Side-chain changes in a nanobody modelled against a PH domain

The target was a SOS1/NGEF-like PH domain-containing protein from Rhabditomorpha, possibly represented here by just one domain. The site lay mainly on its beta strands, with contributions from loops and a helix.

Target sequence: MDSFEVAEGDEPSKERYVFLFKNKLMITDKNDRTTPATYTHCATIRLDKYTVTTHALHEDTIILKPKELGLPQFSLKPKDSGTAEYVRKAWLKDIAEEQEAYGKRAF

Starting nanobody sequence: EVQLQASGGGLVQAGGSLRLSCAASRSISSLLLMGWYRQAPGKQRELVASIFSDGSTIYPDSVKGRFAISRDNAENTVYLQMNSLKPEDTAVYYCNTEDSARAEFWGQGTQVTVSS

Predicted complex (target, then binder):
């Protein structure tokens, strides 16, 4: 889980906490006032329905392009500029591995 | 493999409460994420609540403040306390889990019906 500036479709970007699970990302908003933390679900991205790439001009930004009409595009920009490239590379690798595993049903 | 047994559904008047239970066939202390989903006729299955092994929780806005998920590792059970129930909460409720190897397991559903 990491925090990102997330834009969904044409909406303004907002700080979100993103979780990677089997074939999905969960986009959440964190409630800072609770221990343990409470999150509000904002969106679920089914990874088999998306192509993952980087922004042509902003290499720290992950772009999730939908394969189907009617699904929104997402952009994920790592929140901490000091670690942004490292976070982006790690997340791209992990998402690619999960997409490949889902397609092959790897064990 | 984890077997999940959901129970506690039933018929309730609007404004009422129900508590769902999801008993696991093995220790849940190692399970990364446990949760509840629901599916009404003609609709897609949607998230209702999730809880991590550290007790962190996730809720959609539609149930936030009305539903509470909890886990009891000693009893290998996850609970969903549903308060202020509305007819729109009528659905079959399913529990699921994901372990550290990202294997996903689903229980059989339990029917919740909220009458007006």
């Amino acid at each position: 889980m990491d925090s990102f500036e997330v834009a969904e479709g044409d909406e303004p970007s907002k700080e979100r906490y993103v979780f990677l699970f089997k074939n999905k990302l969960m986009i959440t908003d964190k409630n800072d006032r609770t221990t343990p933390a409470t999150y509000t679900h904002c969106a679920t991205i089914r990874l088999d329905k998306y192509t993952v790439t980087t922004h042509a001009l902003h290499e720290d930004t992950i772009i999730l392009k939908p394969k189907e009409l009617g699904l929104p595009q997402f952009s994920l920009k790592p929140k901490d500029s000091g670690t942004a490239e490292y976070v982006r590379k790690a997340w791209l690798k992990d998402i690619a591995e999960e997409q490949e595993a889902y397609g092959k049903r790897a064990f | 493999e984890v077997q999940l047994q959901a129970s506690g559904g039933g018929l309730v008047q609007a404004g009422g409460s129900l508590r769902l239970s999801c008993a696991a066939s093995r220790s849940i202390s190692s399970l990364l994420l446990m949760g509840w989903y629901r599916q009404a006729p003609g609709k897609q299955r949607e998230l209702v609540a999730s809880i991590f092994s550290d007790g962190s929780t996730i809720y959609p806005d539609s149930v936030k403040g009305r539903f509470a998920i909890s886990r009891d590792n000693a009893e290998n059970t996850v609970y969903l306390q549903m308060n202020s129930l509305k007819p729109e909460d009528t659905a079959v409720y399913y529990c699921n889990t994901e372990d550290s190897a990202r294997a996903e397991f689903w229980g059989q559903g339990t029917q919740v019906t909220v009458s007006s």

Residues are numbered sequentially along each chain, not by an antibody scheme. All structures and binding outcomes were predictions, with no affinity measurements behind them.

In the starting model, the nanobody's CDR2 residues Thr57 and Tyr59 formed backbone hydrogen bonds with target Ala37, Tyr39 and His41, while its Leu33 and Phe52 lay against target Phe21. Framework Tyr37 and Lys64 hydrogen-bonded to target Lys24 and Thr40, respectively, and CDR3 Arg102 formed a salt bridge with target Glu98. Each design changed the baseline, meaning the best nanobody so far, and was compared with it.

The first design combined L32Q and L33V in CDR1 with E104D in CDR3. Of the original residues, only Leu33 steadily touched the target, at Phe21. The design came out ahead in the prediction and became the baseline. Val33 kept that contact and framework Leu47 gained one with target Met26, although Tyr59 left target Thr38 and the Arg102 salt bridge disappeared. The smaller valine may have allowed closer seating, but no change was isolated.

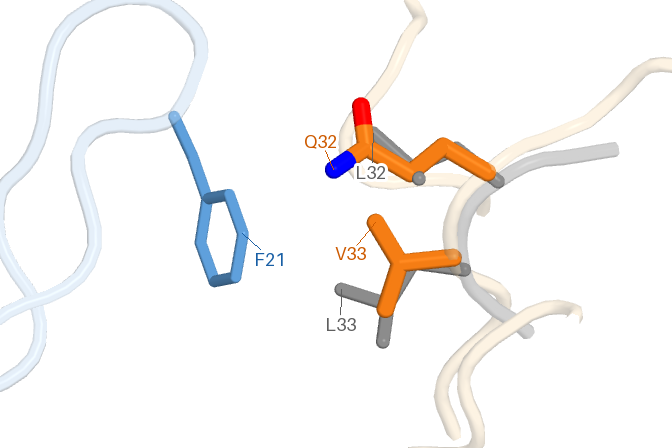
L33V and L32Q are shown near target Phe21, with old side chains gray, new ones orange and target residues blue. Each close-up shows one of several predicted models, with close polar atoms joined by dashes; the text follows the consensus of the predictions, so the two can differ.

A101R replaced a CDR3 alanine whose backbone hydrogen-bonded to target Arg105. Predicted binding was about the same, and the baseline stood. The new arginine only grazed Arg105, while Tyr59 regained target Thr38, suggesting that the lost hydrogen bond was dispensable or offset.

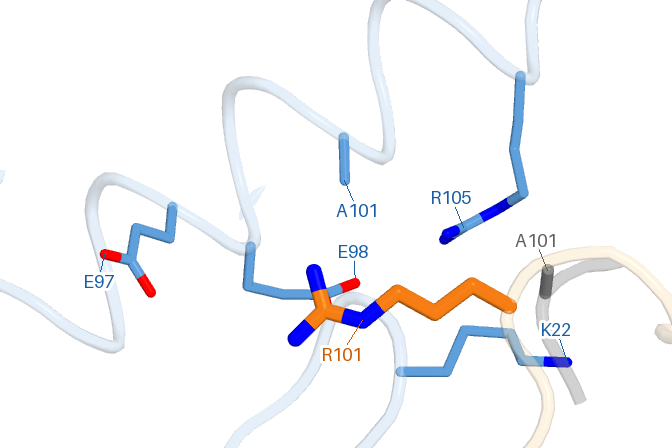
A101R is shown with target Lys22, Glu97, Glu98, Ala101 and Arg105.

E98K and D99R reversed two CDR3 charges. The nanobody's Glu98 had rested on target Phe21 and formed a salt bridge with Lys24, while its Asp99 brushed target Lys22. The pair was predicted to be very harmful, leaving no reliable binding pose. Placing positive charges beside the target's lysines probably caused repulsion.

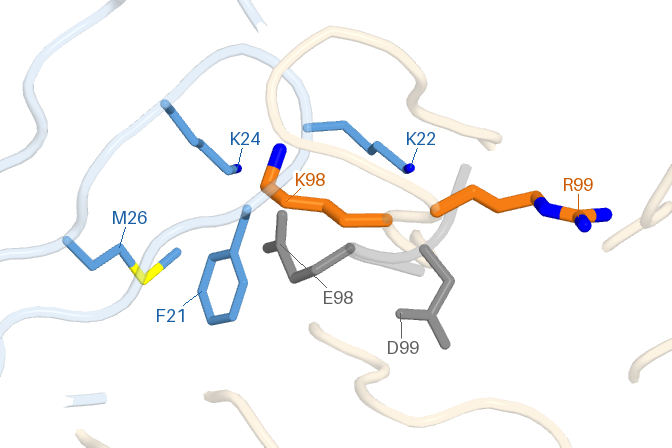
E98K and D99R are overlaid on the earlier pose with target Phe21, Lys22, Lys24 and Met26.

F52V, S56W and Y59L all fell in CDR2. Phe52 had contacted target Phe19 and Phe21, Ser56 had touched target Ala37, and Tyr59 had supplied backbone hydrogen bonds. The modelled interface deteriorated. Val52 and Leu59 preserved their predecessors' interactions, and Trp56 reached target Met1, Phe19 and Tyr39. However, Thr57 lost its backbone bond to target Ala37, so the added bulk may have disturbed the strand pairing.

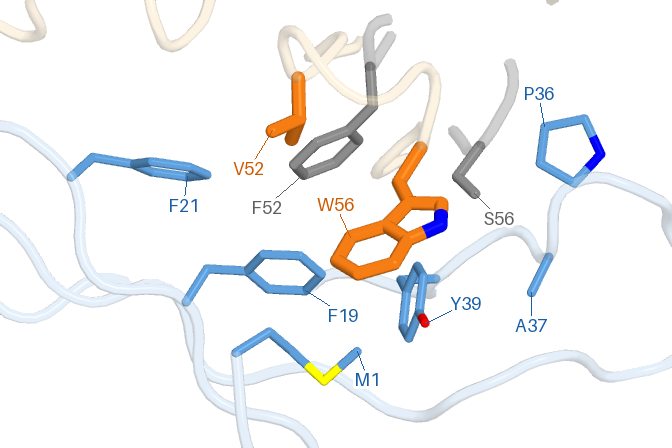
S56W and F52V are shown with target Met1, Phe19, Phe21, Pro36, Ala37 and Tyr39.

Another design joined S56Y, I58E and E98A. Ser56 had touched target Ala37, Ile58 had nestled among target Phe19, Thr28, Tyr39 and His41, and the nanobody's Glu98 had engaged target Phe21 and Lys24. This design came out behind in the prediction and bound in a different pose. Tyr56 met target His41, Glu58 bonded with target Lys24 and Thr44, and Ala98 scarcely reached Phe21. A charge at position 58 was plausibly ill suited to the isoleucine's largely aromatic surroundings.

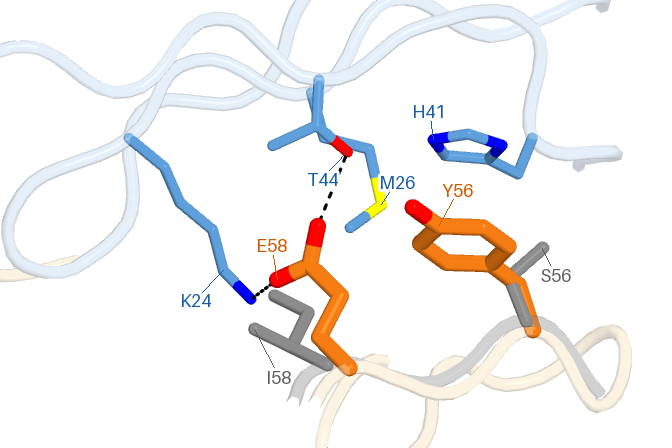
I58E and S56Y are shown with target Lys24, Met26, His41 and Thr44, with the old binder overlaid on the new pose.

G55F, I58L and D104N altered a glycine that skimmed target Pro36, the enclosed Ile58, and an aspartate without a steady partner. Together they were computed to be strongly unfavorable, and no dependable pose emerged. Leucine's different branching may have fitted poorly at position 58, though the other changes could also have been responsible.

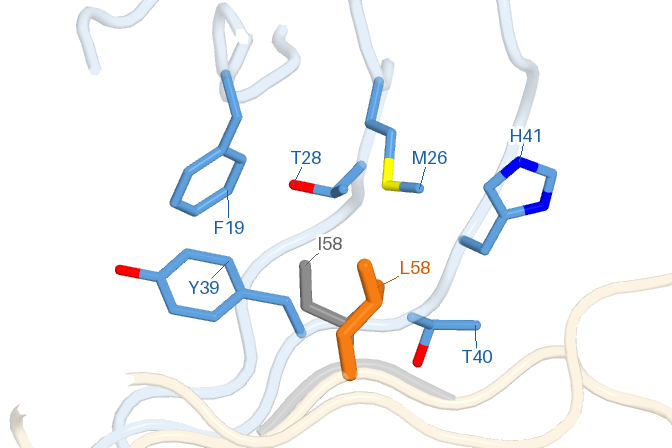
I58L is shown with target Phe19, Met26, Thr28, Tyr39, Thr40 and His41.

E98W alone replaced the nanobody glutamate that lay against target Phe21 and paired with Lys24. Predicted binding was much weaker, with no trustworthy pose. Together with the lysine and alanine variants, this suggested that the position suited a modestly sized acid beside the target's lysines.

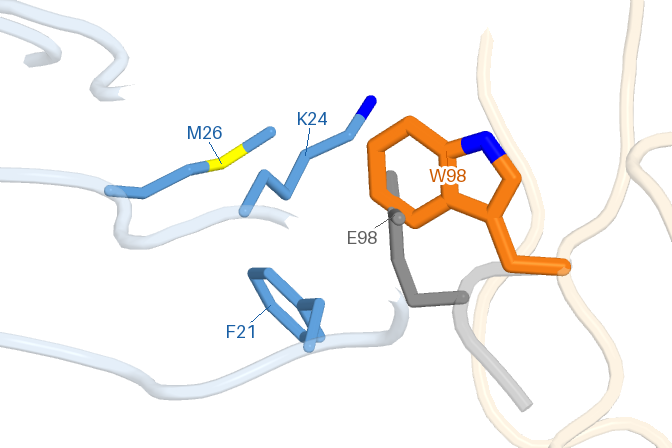
E98W is shown with target Phe21, Lys24 and Met26.

D54N, S56T and Y59F changed CDR2 residues that had, respectively, brushed target Pro36, touched Ala37, and paired with the backbone of Tyr39 and His41. The modelled interface deteriorated sharply, and the nanobody could not be placed with confidence. Each change was chemically conservative, and the earlier contacts did not explain so large an effect.

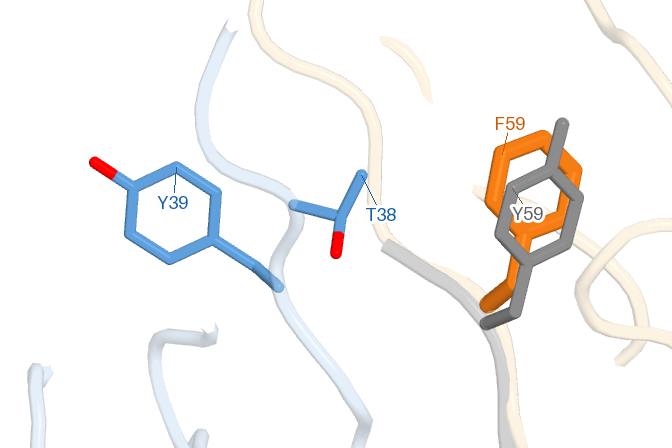
Y59F is shown with target Thr38 and Tyr39.

F52W was combined with S100K and A101D. Phe52 had lain on target Phe19 and Phe21, Ser100 had grazed target Lys22, and the nanobody's Ala101 had bonded to target Arg105. The combination was predicted to be harmful. Trp52 kept both aromatic partners, Lys100 made a backbone hydrogen bond to Lys22, and Asp101 only brushed that lysine. Leu47 lost target Met26 and the nanobody's Glu98 lost its salt bridge, perhaps reflecting a shift to accommodate the larger side chains.

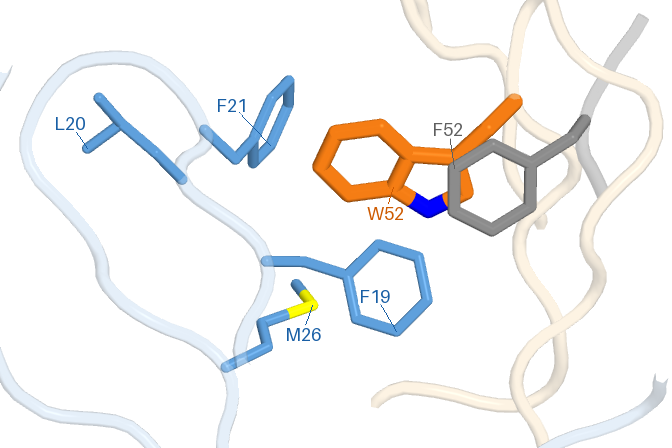
F52W is shown with target Phe19, Leu20, Phe21 and Met26.

V33F, S56F and A101E enlarged residues that had contacted target Phe21, Ala37 and Arg105, respectively. The design fell far behind in the prediction and yielded no credible pose. Crowding by the added rings was a possible cause, but the three effects could not be separated.

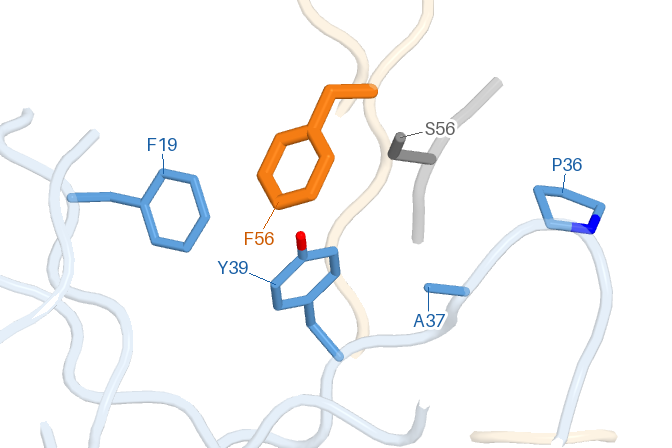
S56F is shown with target Phe19, Pro36, Ala37 and Tyr39.

Y59R replaced the tyrosine whose backbone paired with target Tyr39 and His41. The change was computed to be unfavorable. Arg59 kept that pairing and Asp104 gained contact with target Lys22, but Lys64 lost its hydrogen bond to target Thr40. Since the leucine variant also kept the pairing, the tyrosine side chain probably contributed something further, perhaps by supporting nearby framework residues.

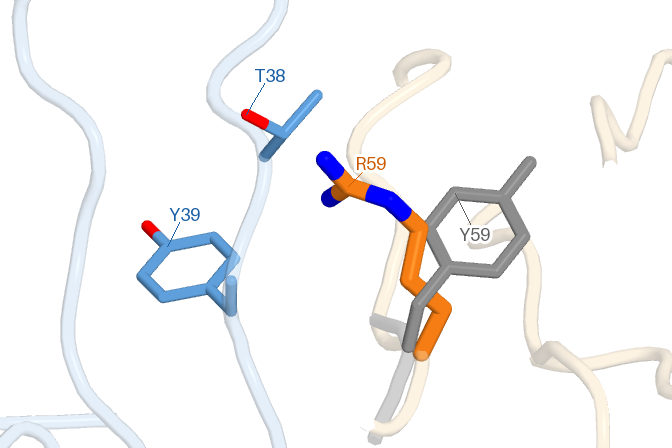
Y59R is shown with target Thr38 and Tyr39.

S100V exchanged a CDR3 serine that only just reached target Lys22. Predicted binding was weaker. Valine was equally peripheral, and Tyr59 gained target Thr38, so the contacts offered no explanation.

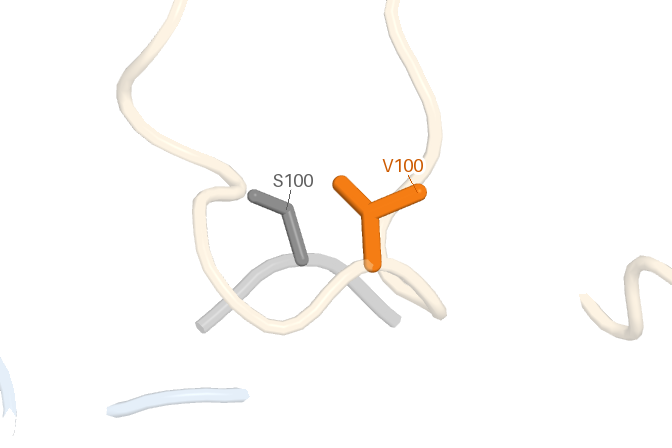
S100V is shown with no target residue close enough to be drawn.

F52S removed the ring that lay against target Phe19 and Phe21. The modelled interface deteriorated. Serine hardly reached either residue, and Ile58 shifted its contact from target Tyr39 to Phe21. A small polar side chain probably left this hydrophobic patch poorly covered.

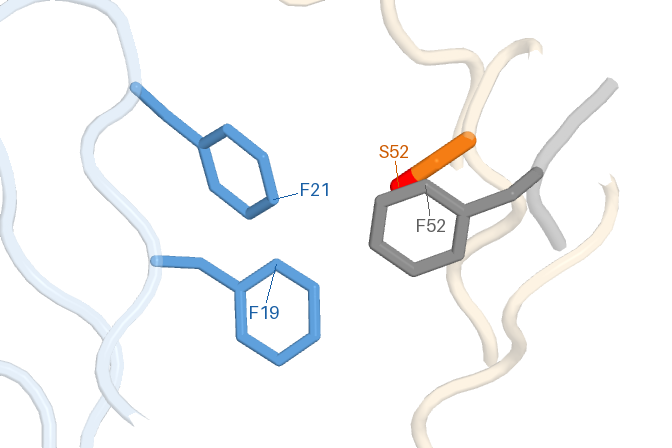
F52S is shown with target Phe19 and Phe21.

G55L added a side chain where glycine had skimmed target Pro36. It was predicted to be harmless but no improvement, and was not retained. Leucine settled against the proline, suggesting that this edge had room for an aliphatic group but gained little from one.

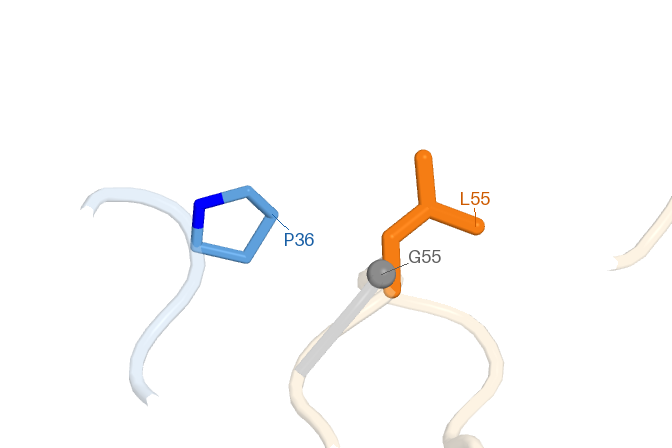
G55L is shown with target Pro36.

F52N and S100F replaced the ring on target Phe19 and Phe21 and the serine near target Lys22. The pair came out behind in the prediction. Asn52 kept only Phe21, and Phe100 found no steady partner. Reduced hydrophobic cover was a likely factor, although position 100 had also proved sensitive on its own.

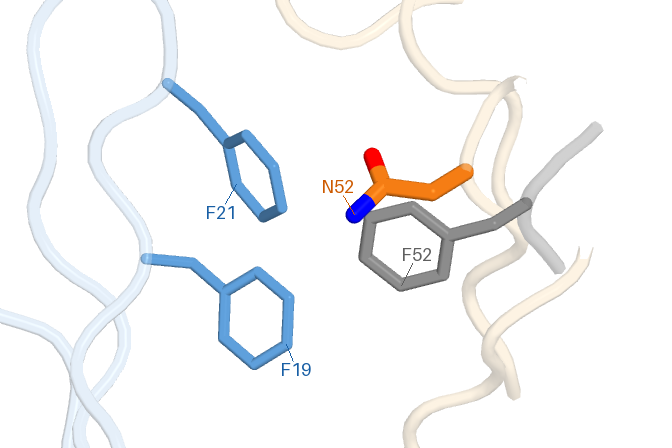
F52N is shown with target Phe19 and Phe21.

A103E and D104E changed two CDR3 residues without steady target contacts, the latter restoring the starting glutamate. The modelled interface improved, and this design became the baseline. Glu103 lightly touched target Arg105, and Glu104 lay against target Lys22. The nanobody's Glu98 exchanged its Lys24 salt bridge for a hydrogen bond to the backbone of target Lys22, while Ile58 gained target Phe21 and Tyr59 regained Thr38. Longer acidic side chains probably complemented these basic target residues, though neither change was tested alone.

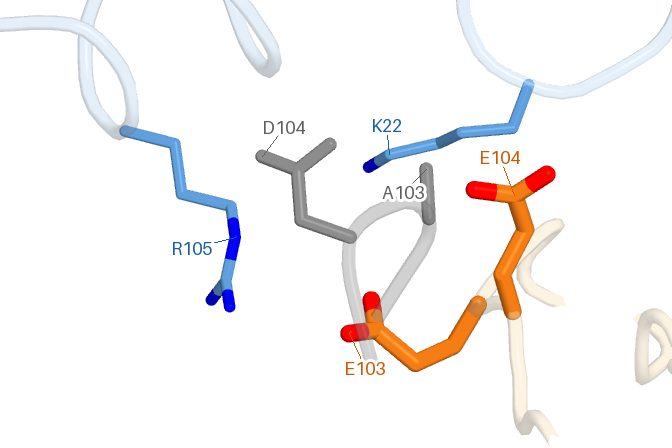
D104E and A103E are shown with target Lys22 and Arg105, with the old binder overlaid on the new pose.

I58F replaced the isoleucine now surrounded by target Phe19, Phe21, Thr28, Tyr39 and His41. Predicted binding was far weaker, and no reliable pose remained. The ring was probably too large for the space. Every design replacing this isoleucine had fared worse, consistent with a need for both its shape and its hydrophobicity.

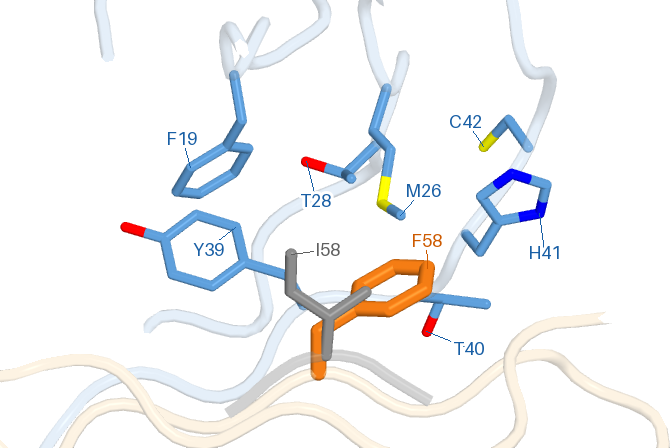
I58F is overlaid on the earlier pose with target Phe19, Met26, Thr28, Tyr39 and His41.

F52L again changed the residue lying on target Phe19 and Phe21. It was predicted to be helpful and was carried into the baseline. Leucine kept both partners, although Ile58 lost target Thr28 and Arg102 lost a hydrogen bond to the backbone of target Leu20. The contacts alone did not explain the gain. Leucine may have covered the two rings better than the smaller or polar residues tried, while fitting more easily than an aromatic one.

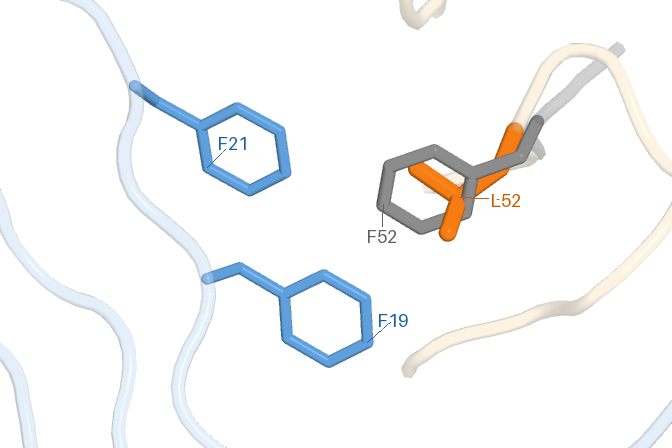
F52L is shown with target Phe19 and Phe21.

S50G, D54F and R102L were made together. Ser50 had no steady partner, Asp54 brushed target Pro36, and Arg102 lay along target Leu20 and Phe21 while again forming a salt bridge with target Glu98. The combination was computed to be highly unfavorable. Gly50 and Phe54 added no contacts, Leu102 kept only Phe21, and Ile58 lost target Phe19. Losing the arginine's combined packing and charge pairing was a plausible cause, but was not isolated.

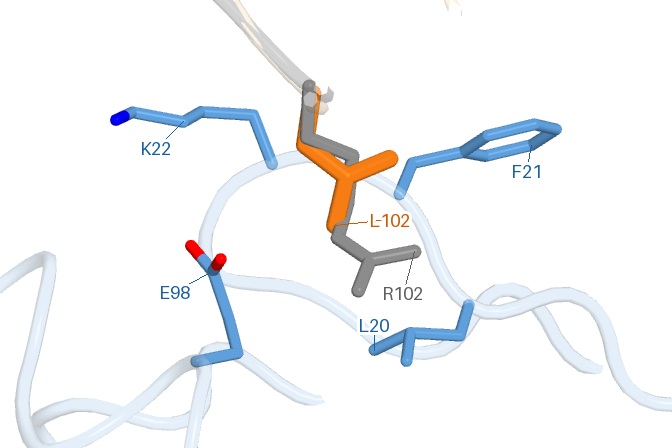
R102L is shown with target Leu20, Phe21, Lys22 and Glu98.

The best design overall was the baseline established by F52L. It carried L32Q, L33V, F52L and A103E, with position 104 back at glutamate. It came out far ahead of the starting nanobody in the prediction, and its interface was modelled with confidence.

Best nanobody sequence: EVQLQASGGGLVQAGGSLRLSCAASRSISSLQVMGWYRQAPGKQRELVASILSDGSTIYPDSVKGRFAISRDNAENTVYLQMNSLKPEDTAVYYCNTEDSAREEFWGQGTQVTVSS

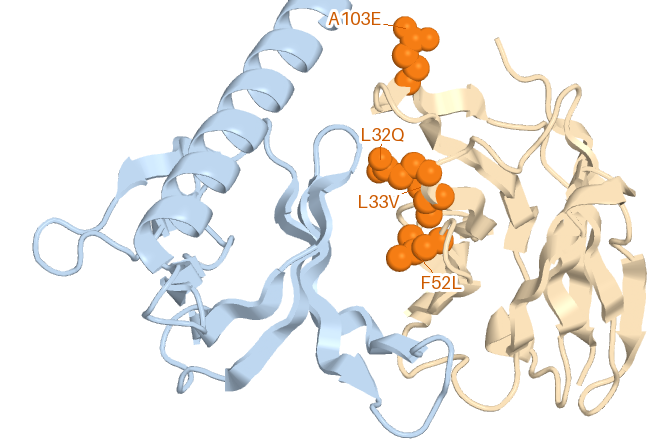
The whole final complex is shown with the target pale blue, the binder pale orange and side chains that differ from the start as orange spheres.

Taken together, the predictions favored a binder that paired its backbone with target Ala37, Tyr39 and His41 through positions 57 and 59, keeping tyrosine at 59. They favored medium-sized aliphatic side chains over target Phe19 and Phe21: leucine at 52, isoleucine at 58 and, less certainly, valine at 33. Framework Tyr37, Leu47 and Lys64 supported this core. In CDR3, the preferred arrangement was glutamates at 98, 103 and 104 near the target's basic residues, serine at 100, and arginine at 102 reaching the target's Glu98.

The predictions argued against aromatic bulk at binder positions 58 and 98, small polar residues at 52, and charge reversal across 98 and 99. Enlarging Ser56 also appeared unfavorable, though it was only tried alongside other changes. Extra bulk at 55 or 101 brought no predicted benefit.